# Editing a nanobody against a DUF4189 domain-containing protein

The target was a DUF4189 domain-containing protein from Alphaproteobacteria.

Target sequence: MVLFVLGAGMGAWSQPAPAQQRWAAIDPNSEGSSPVVWGATEEEARQRAVEACKRLSKTCANGPASTNDMKEVFAVMCCTQPRPGCAISAAASRRDALKNVQEMFADAGYKDCSARHYMSAATGKRQ

Starting nanobody, numbered sequentially along its chain: QVQLQESGGGLVQPGGSLRLSCAASGDTSSINTMGWYRQAPGHQRELVAVKSRRGLAYYTESVKGRFTISRDNARKMVYLQMNSLKPEDTAVYYCNADEAGFFIANPGAEDYWGQGTQVTVSS

Predicted starting complex, target first:
């Protein structure tokens, strides 16, 4: 389990965790609908993100964005040329997260791109 | 249409180095990214490193500073230099080639996988 146990207890790091020393992750899909998920390690969070995406979509990127800084945000951007595609990146600000994902699309030759929304790494809530 | 063949895996002591190679054959004109994933027993396959045709690279956090991906588009090769290897790096490493580009969800894009090469880091 879990997590468990992780917010209480004796000594700060005897486990559990507070919001823990955890990773947030999200795997993009072409619908822009994937949820943020969490794990105790980056690997766990990314694996859970891919699983969560696959329950919703057949178009998952299988390349989750992730962060262990709960103050970060994920930016979701989608483009339409040469064909539809969506991607996600994290950063400390919306502007920087959006800039990261714009670079990903520019490198791949996508055009006609727009930000769809942002999501909090801490809460998974759309902003 | 694209076939990938890995080589260079093996058994190495902690702190050692290995270099993986992947040769692509077939029509690679539509491939945007090539890279490496790994899968340890009981785990899902995870991204290790990927490099775009134009040279943009990504590394998963646990390998940054230790692994270097390089790509020779003219020879249709991608390489993974793995230094300072740890027992946690033990896995089957798979070469991947992808039409979709770097972490982009794209309906209808194709991707291709090699058969994998075993890397074991053990004292």
């Amino acid at each position: 389990m879990v997590l468990f146990v992780l917010g209480a207890g004796m000594g700060a790091w005897s486990q559990p965790a507070p919001a823990q020393q955890r990773w947030a992750a999200i795997d993009p899909n072409s619908e822009g609908s994937s949820p943020v998920v969490w794990g105790a390690t980056e690997e766990e969070a990314r694996q859970r993100a891919v699983e969560a995406c696959k329950r919703l979509s057949k178009t998952c990127a299988n390349g989750p964005a992730s962060t262990n800084d709960m103050k970060e945000v994920f930016a979701v951007m989608c483009c339409t040329q040469p064909r539809p595609g969506c991607a996600i990146s994290a950063a400390a600000s919306r502007r920087d997260a959006l800039k990261n994902v714009q670079e990903m699309f520019a490198d791949a030759g996508y055009k006609d791109c727009s930000a769809r929304h942002y999501m909090s790494a801490a809460t998974g809530k759309r902003q | 249409q694209v076939q990938l063949q890995e080589s260079g895996g093996g058994l190495v002591q902690p702190g050692g180095s290995l270099r993986l190679s992947c040769a692509a054959s077939g029509d690679t004109s539509s491939i945007n990214t090539m890279g490496w994933y790994r899968q340890a027993p009981g785990h899902q396959r995870e991204l290790v490193a990927v490099k775009s045709r134009r040279g943009l690279a990504y590394y998963t956090e646990s390998v940054k500073g230790r692994f270097t991906i390089s790509r020779d588009n003219a020879r249709k090769m991608v390489y993974l230099q793995m230094n300072s290897l740890k027992p946690e790096d033990t896995a089957v490493y798979y070469c991947n080639a992808d039409e979709a580009g770097f972490f982009i969800a794209n309906p209808g894009a194709e991707d291709y996988w090699g058969q994998g090469t075993q890397v074991t880091v053990s004292s």

All structures and binding effects here were predicted by computer, and none was measured at the bench.

## Round 1: E99M+A105R

E99M+A105R underperformed the starting design in silico and was dropped. In CDR3, E99 had grazed target R83, while A105 had nestled against target P28, N29 and A61 and made a backbone hydrogen bond with target C86. Arginine may have been too large there, but the variant could not be placed reliably, and neither edit was tested alone.

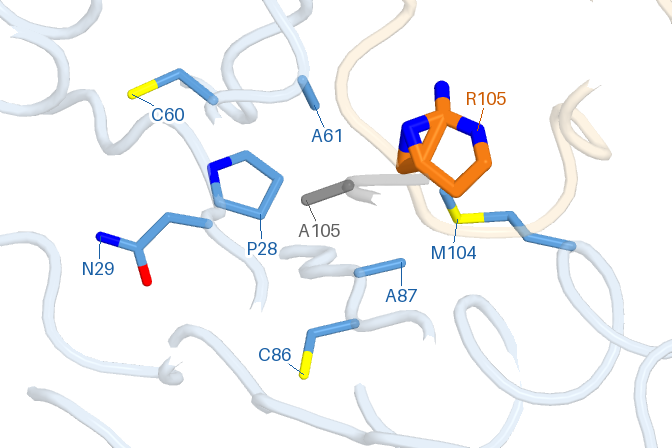
A105R laid onto the earlier pose near target P28, N29, A61 and C86, with the old side chain gray, the new one orange and target residues blue. Only one of the repeated predictions is pictured each time, with dashes for its possible hydrogen bonds; only those that persist from model to model count as bonds in the text.

## Round 2: L56K

L56K left predicted binding about the same, so the starting design remained the incumbent. In CDR2, L56 had rested against target D107, whereas lysine found no lasting partner despite its complementary charge. Binder F102 also lost contact with target M104.

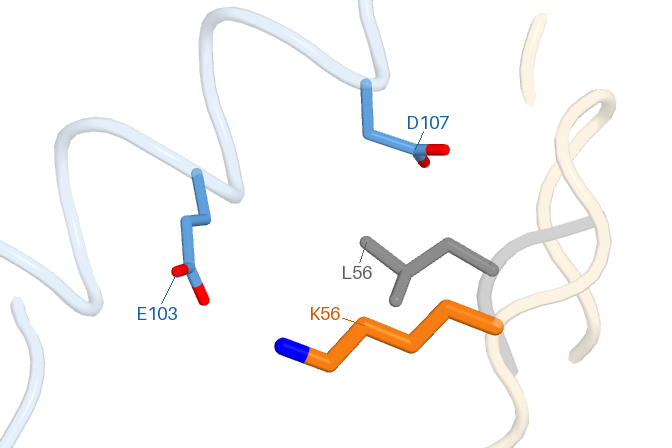
L56K beside target E103 and D107.

## Round 3: N106T

N106T was predicted to bind far more tightly and became the incumbent. Like asparagine, threonine at this CDR3 position lay against target R83 and hydrogen-bonded to target Y110, but it also packed against that tyrosine, plausibly helped by its methyl group. Binder G101 gained a backbone hydrogen bond to the same tyrosine. In the framework, E46 no longer sat near the like-charged target E43, although Q44 lost a hydrogen bond to target E51.

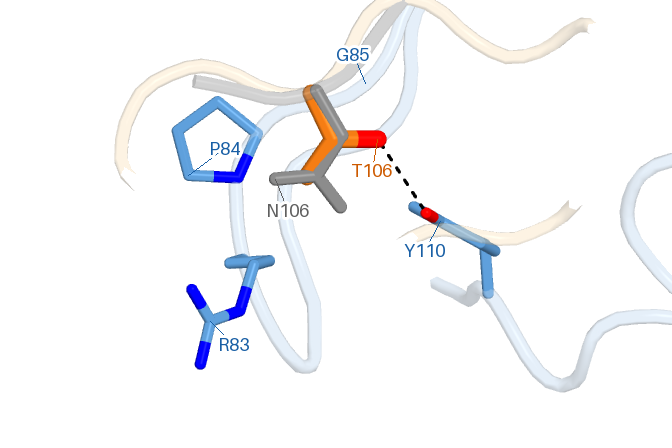
N106T among target R83, P84, G85 and Y110.

## Round 4: F103I

With F103I, predicted binding was far weaker, and the incumbent stayed. The phenylalanine in CDR3 had covered target G63, where the lack of a side chain can let a ring approach closely. No dependable pose emerged to explain the drop.

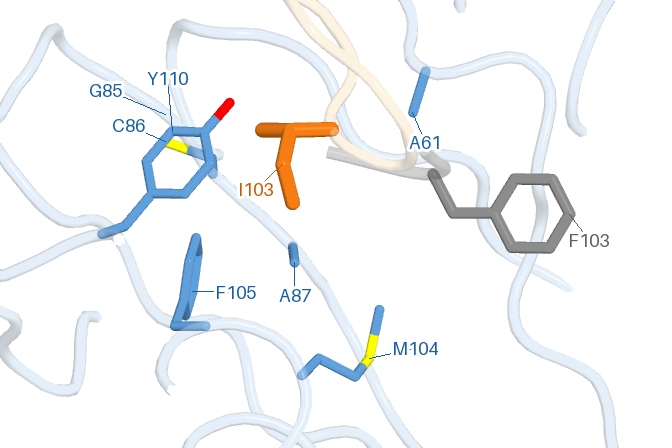
F103I laid onto the earlier pose near target A61, M104 and F105.

## Round 5: G101R

The predicted effect of G101R was strongly negative, and it was discarded. Arginine made no stable contact, and this position's backbone hydrogen bond to target Y110 vanished, as did bonds from binder N32 to target A108 and binder G108 to target R83. New CDR2 hydrogen bonds did not compensate. CDR3 may have needed glycine's small size or flexibility.

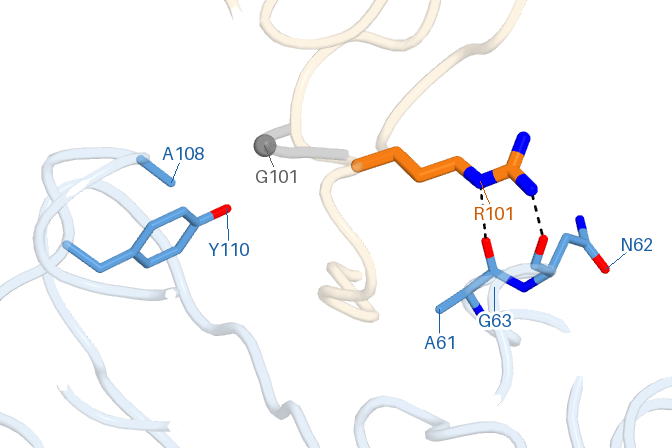
G101R with target N62, A108 and Y110.

## Round 6: N32A

N32A underperformed the incumbent by a wide margin in silico. In CDR1, N32 had hydrogen-bonded to the backbone of target A108, which alanine's methyl group cannot do. Binder G101 and G108 also lost their backbone bonds to the target, suggesting that N32 helped hold CDR3 in place. Asparagine stayed.

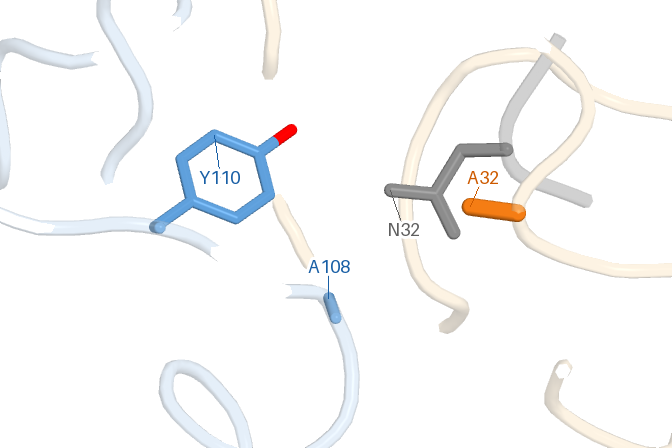
N32A near target A108 and Y110.

## Round 7: A105F+P107N

A105F+P107N was predicted to bind much more weakly and was not kept. Binder A105 had been surrounded by target P28, N29, T59, C60 and A61, and binder P107 had leaned on target S30, T59 and P84. Crowding by phenylalanine or loss of proline's rigidity could have been responsible, but the modelled pose was too uncertain to say.

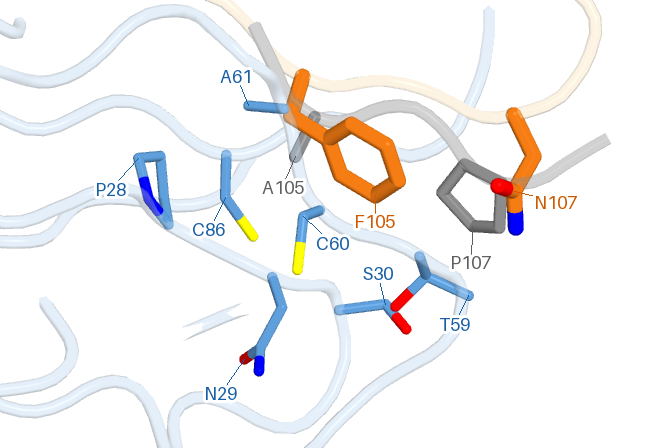
A105F+P107N with target P28, N29, S30, T59 and A61.

## Round 8: S52N+T106L

Predicted binding was far weaker for S52N+T106L, leaving the incumbent in place. Binder S52 had hydrogen-bonded to target D107, whereas asparagine only brushed target D107 and A108. Binder L106 still packed against target R83 and Y110 but had no hydroxyl to bond with the tyrosine. Each edit removed a hydrogen bond, so either or both could have mattered.

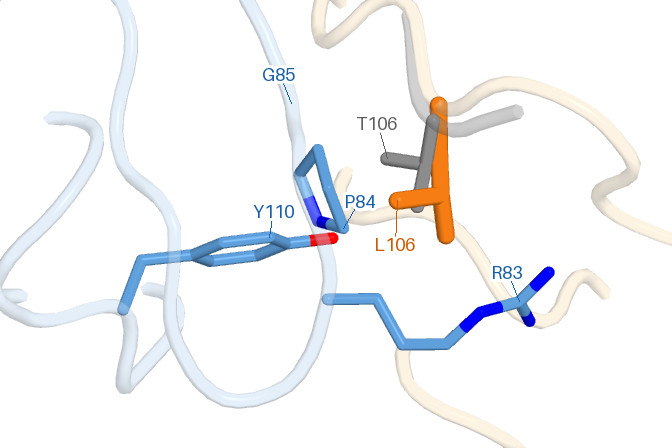
T106L among target R83, P84, G85 and Y110.

## Round 9: N32H+R54W

N32H+R54W had a large negative predicted effect and was set aside. Binder N32 and R54 had hydrogen-bonded to the backbone of target A108 and A106, respectively, with the arginine also lying against target D107. Rings may have fitted this helix end poorly, though no trustworthy pose was available to check.

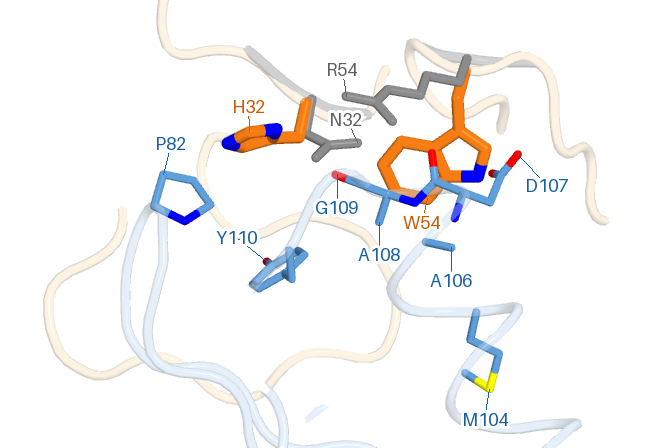
N32H+R54W laid onto the earlier pose near target A106, D107 and A108.

## Round 10: F102P

F102P outperformed the incumbent in silico and was carried forward alongside N106T. Binder F102 had no persistent contact by then, and proline only skimmed target M104 and A108. Further along CDR3, T106 gained a hydrogen bond to the backbone of target P84, and the backbone of binder P107 gained one to target R83. Proline probably helped by shaping the loop.

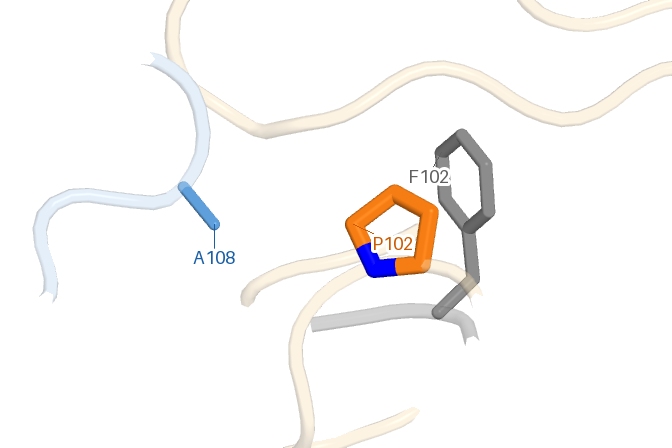
F102P beside target A108.

## Round 11: N32S

N32S made predicted binding much weaker and was rejected. Serine can form hydrogen bonds, but it did not retain the one to the backbone of target A108, perhaps because it was too short. Binder L56 also lost a backbone bond to target D107.

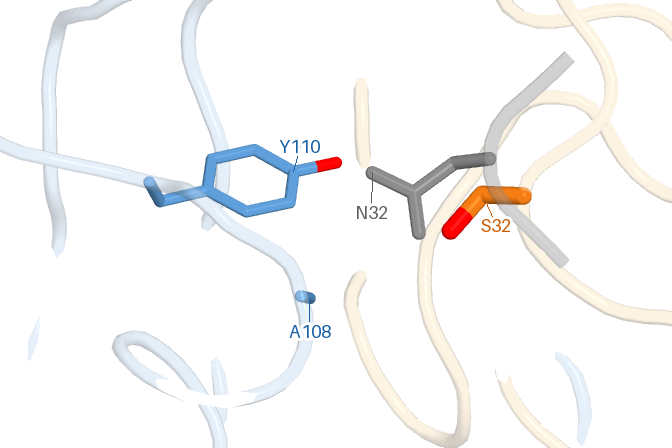
N32S near target A108 and Y110.

## Round 12: L56K+F103I

L56K+F103I was predicted to bind more tightly, and both edits joined the incumbent. Binder K56 packed against target D107, though without leucine's backbone hydrogen bond. Binder I103 kept the contact with target G63 and added target M104, a suitable partner for an aliphatic side chain. In the framework, Y37 gained packing and a hydrogen bond with target N62, and H43 bonded to target E43.

Separately, these edits had been neutral (round 2) and strongly negative (round 4) in silico. Their pairing, or a loop reshaped by F102P, may have made the difference, so neither could take sole credit.

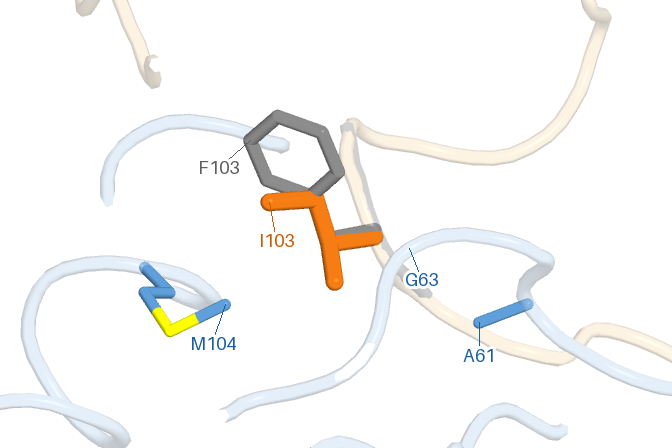
F103I with target A61, G63 and M104.

## Round 13: R54K

The predicted effect of R54K was roughly neutral, and the incumbent kept arginine. Lysine lost the hydrogen bond to the backbone of target A106 but still lay against target D107. A long, positive side chain beside that acid may have mattered more than the bond.

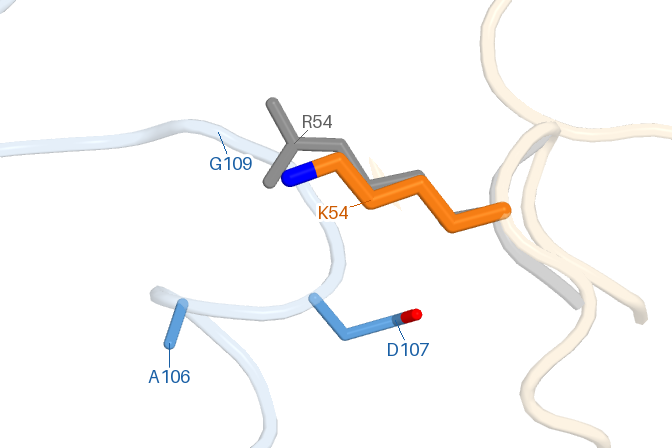
R54K near target A106, D107 and G109.

## Round 14: N32Y

N32Y underperformed heavily in silico and was dropped. Tyrosine hydrogen-bonded to target D107 and packed against target D107 and A108, but gave up the bond to the latter's backbone. In CDR3, G101, A105 and T106 lost contacts with target Y110, T59 and P84, respectively. The ring seemed to make its contacts at that loop's expense.

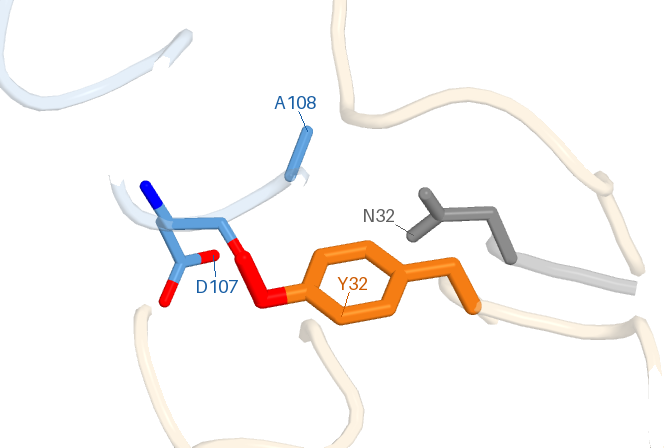
N32Y beside target D107 and A108.

## Round 15: G101Y+A109D

For G101Y+A109D, predicted binding was far weaker, so the incumbent stood. Binder G101 had bonded through its backbone to target Y110, and binder A109 had lightly touched target R83. The variant's placement was unreliable. Losing glycine was a plausible cause given round 5, but the aspartate's share was unknown.

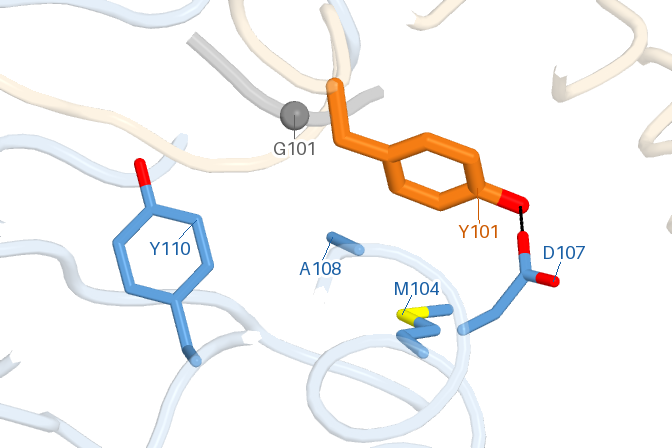
G101Y with target M104, D107, A108 and Y110.

## Round 16: A109P

A109P was predicted to bind far more weakly and was not adopted. Proline packed more fully against target R83, and binder Q44, R45 and Y58 gained hydrogen bonds. However, the bonds from binder G101 to target Y110 and binder Y37 to target N62 disappeared. Constraining the backbone here may have shifted how the nanobody sat.

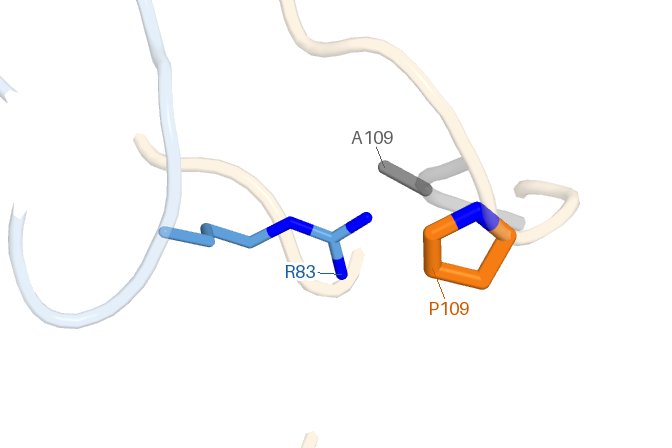
A109P beside target R83.

## Round 17: I103G

The predicted effect of I103G was sharply negative, and isoleucine stayed. Its packing against target G63 and M104 gave way to glancing contacts, probably leaving a gap and a looser loop. Framework residues Y37, L47 and T60 also lost contacts with target N62, G63 and R46, respectively.

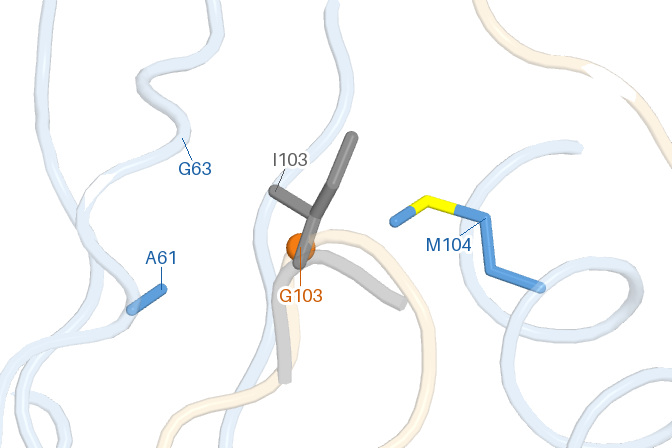
I103G with target A61, G63 and M104.

## Round 18: S52R+A105L

S52R+A105L greatly underperformed the incumbent in silico and was discarded. Binder S52 had hydrogen-bonded to target D107, and binder A105 had fitted between the target loops bearing P28 and A61. Either larger side chain might have caused crowding, but no reliable pose showed which.

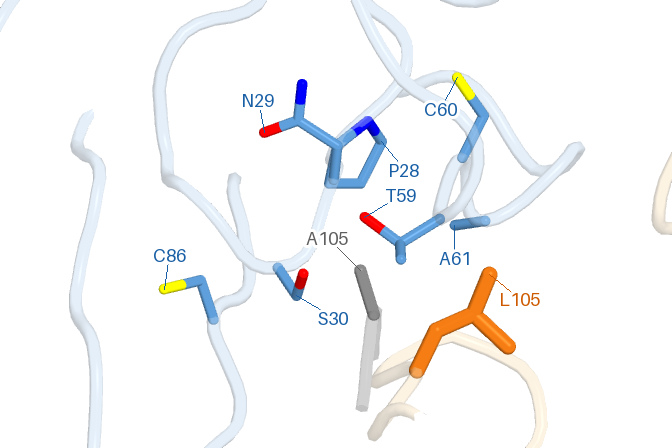
A105L among target P28, N29, T59, A61 and C86.

## The final design

The best design carried L56K+F102P+F103I+N106T. It was predicted to bind far more tightly than the start, with a confidently modelled interface.

Final sequence: QVQLQESGGGLVQPGGSLRLSCAASGDTSSINTMGWYRQAPGHQRELVAVKSRRGKAYYTESVKGRFTISRDNARKMVYLQMNSLKPEDTAVYYCNADEAGPIIATPGAEDYWGQGTQVTVSS

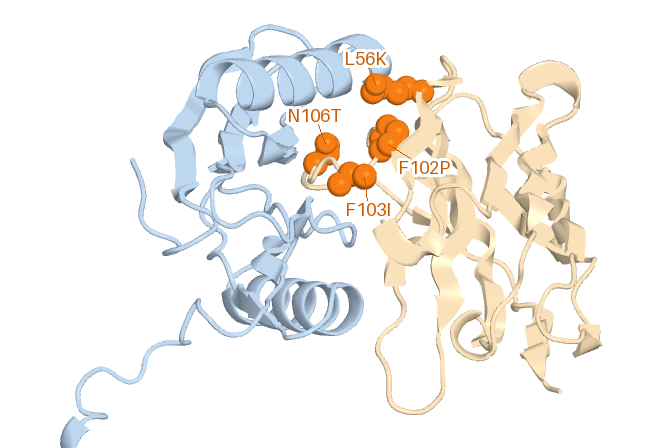
The whole final complex, with the target pale blue, the binder pale orange and the side chains that differ from the start as orange spheres.

## What this target wants from a binder

The predictions favored an interface centered on a closely fitted CDR3. That meant glycine at binder position 101, its backbone bonded to target Y110, and proline at 102. Hydrophobic I103 met target G63 and M104, and binder I104 met target G85, F105 and Y110, although isoleucine at 103 was favored only alongside P102 and K56. Small A105 in the binder paired its backbone with target C86, while threonine at 106 combined packing with hydrogen bonds to target P84 and Y110.

Around the target's helix end at A106 to A108, the predictions favored asparagine at binder position 32 and accepted arginine or lysine at 54. Binder S52 supplied a hydrogen bond to target D107, and the framework extended the interface to target N62 and the helix bearing E43.

They disfavored replacing binder N32 or G101, removing the side chain at 103, and putting proline at 109. Larger residues at 52 and 105 and leucine at 106 also looked risky, though they appeared only in paired edits. Extra contacts did not strengthen predicted binding when the bond from binder G101 to target Y110 was lost.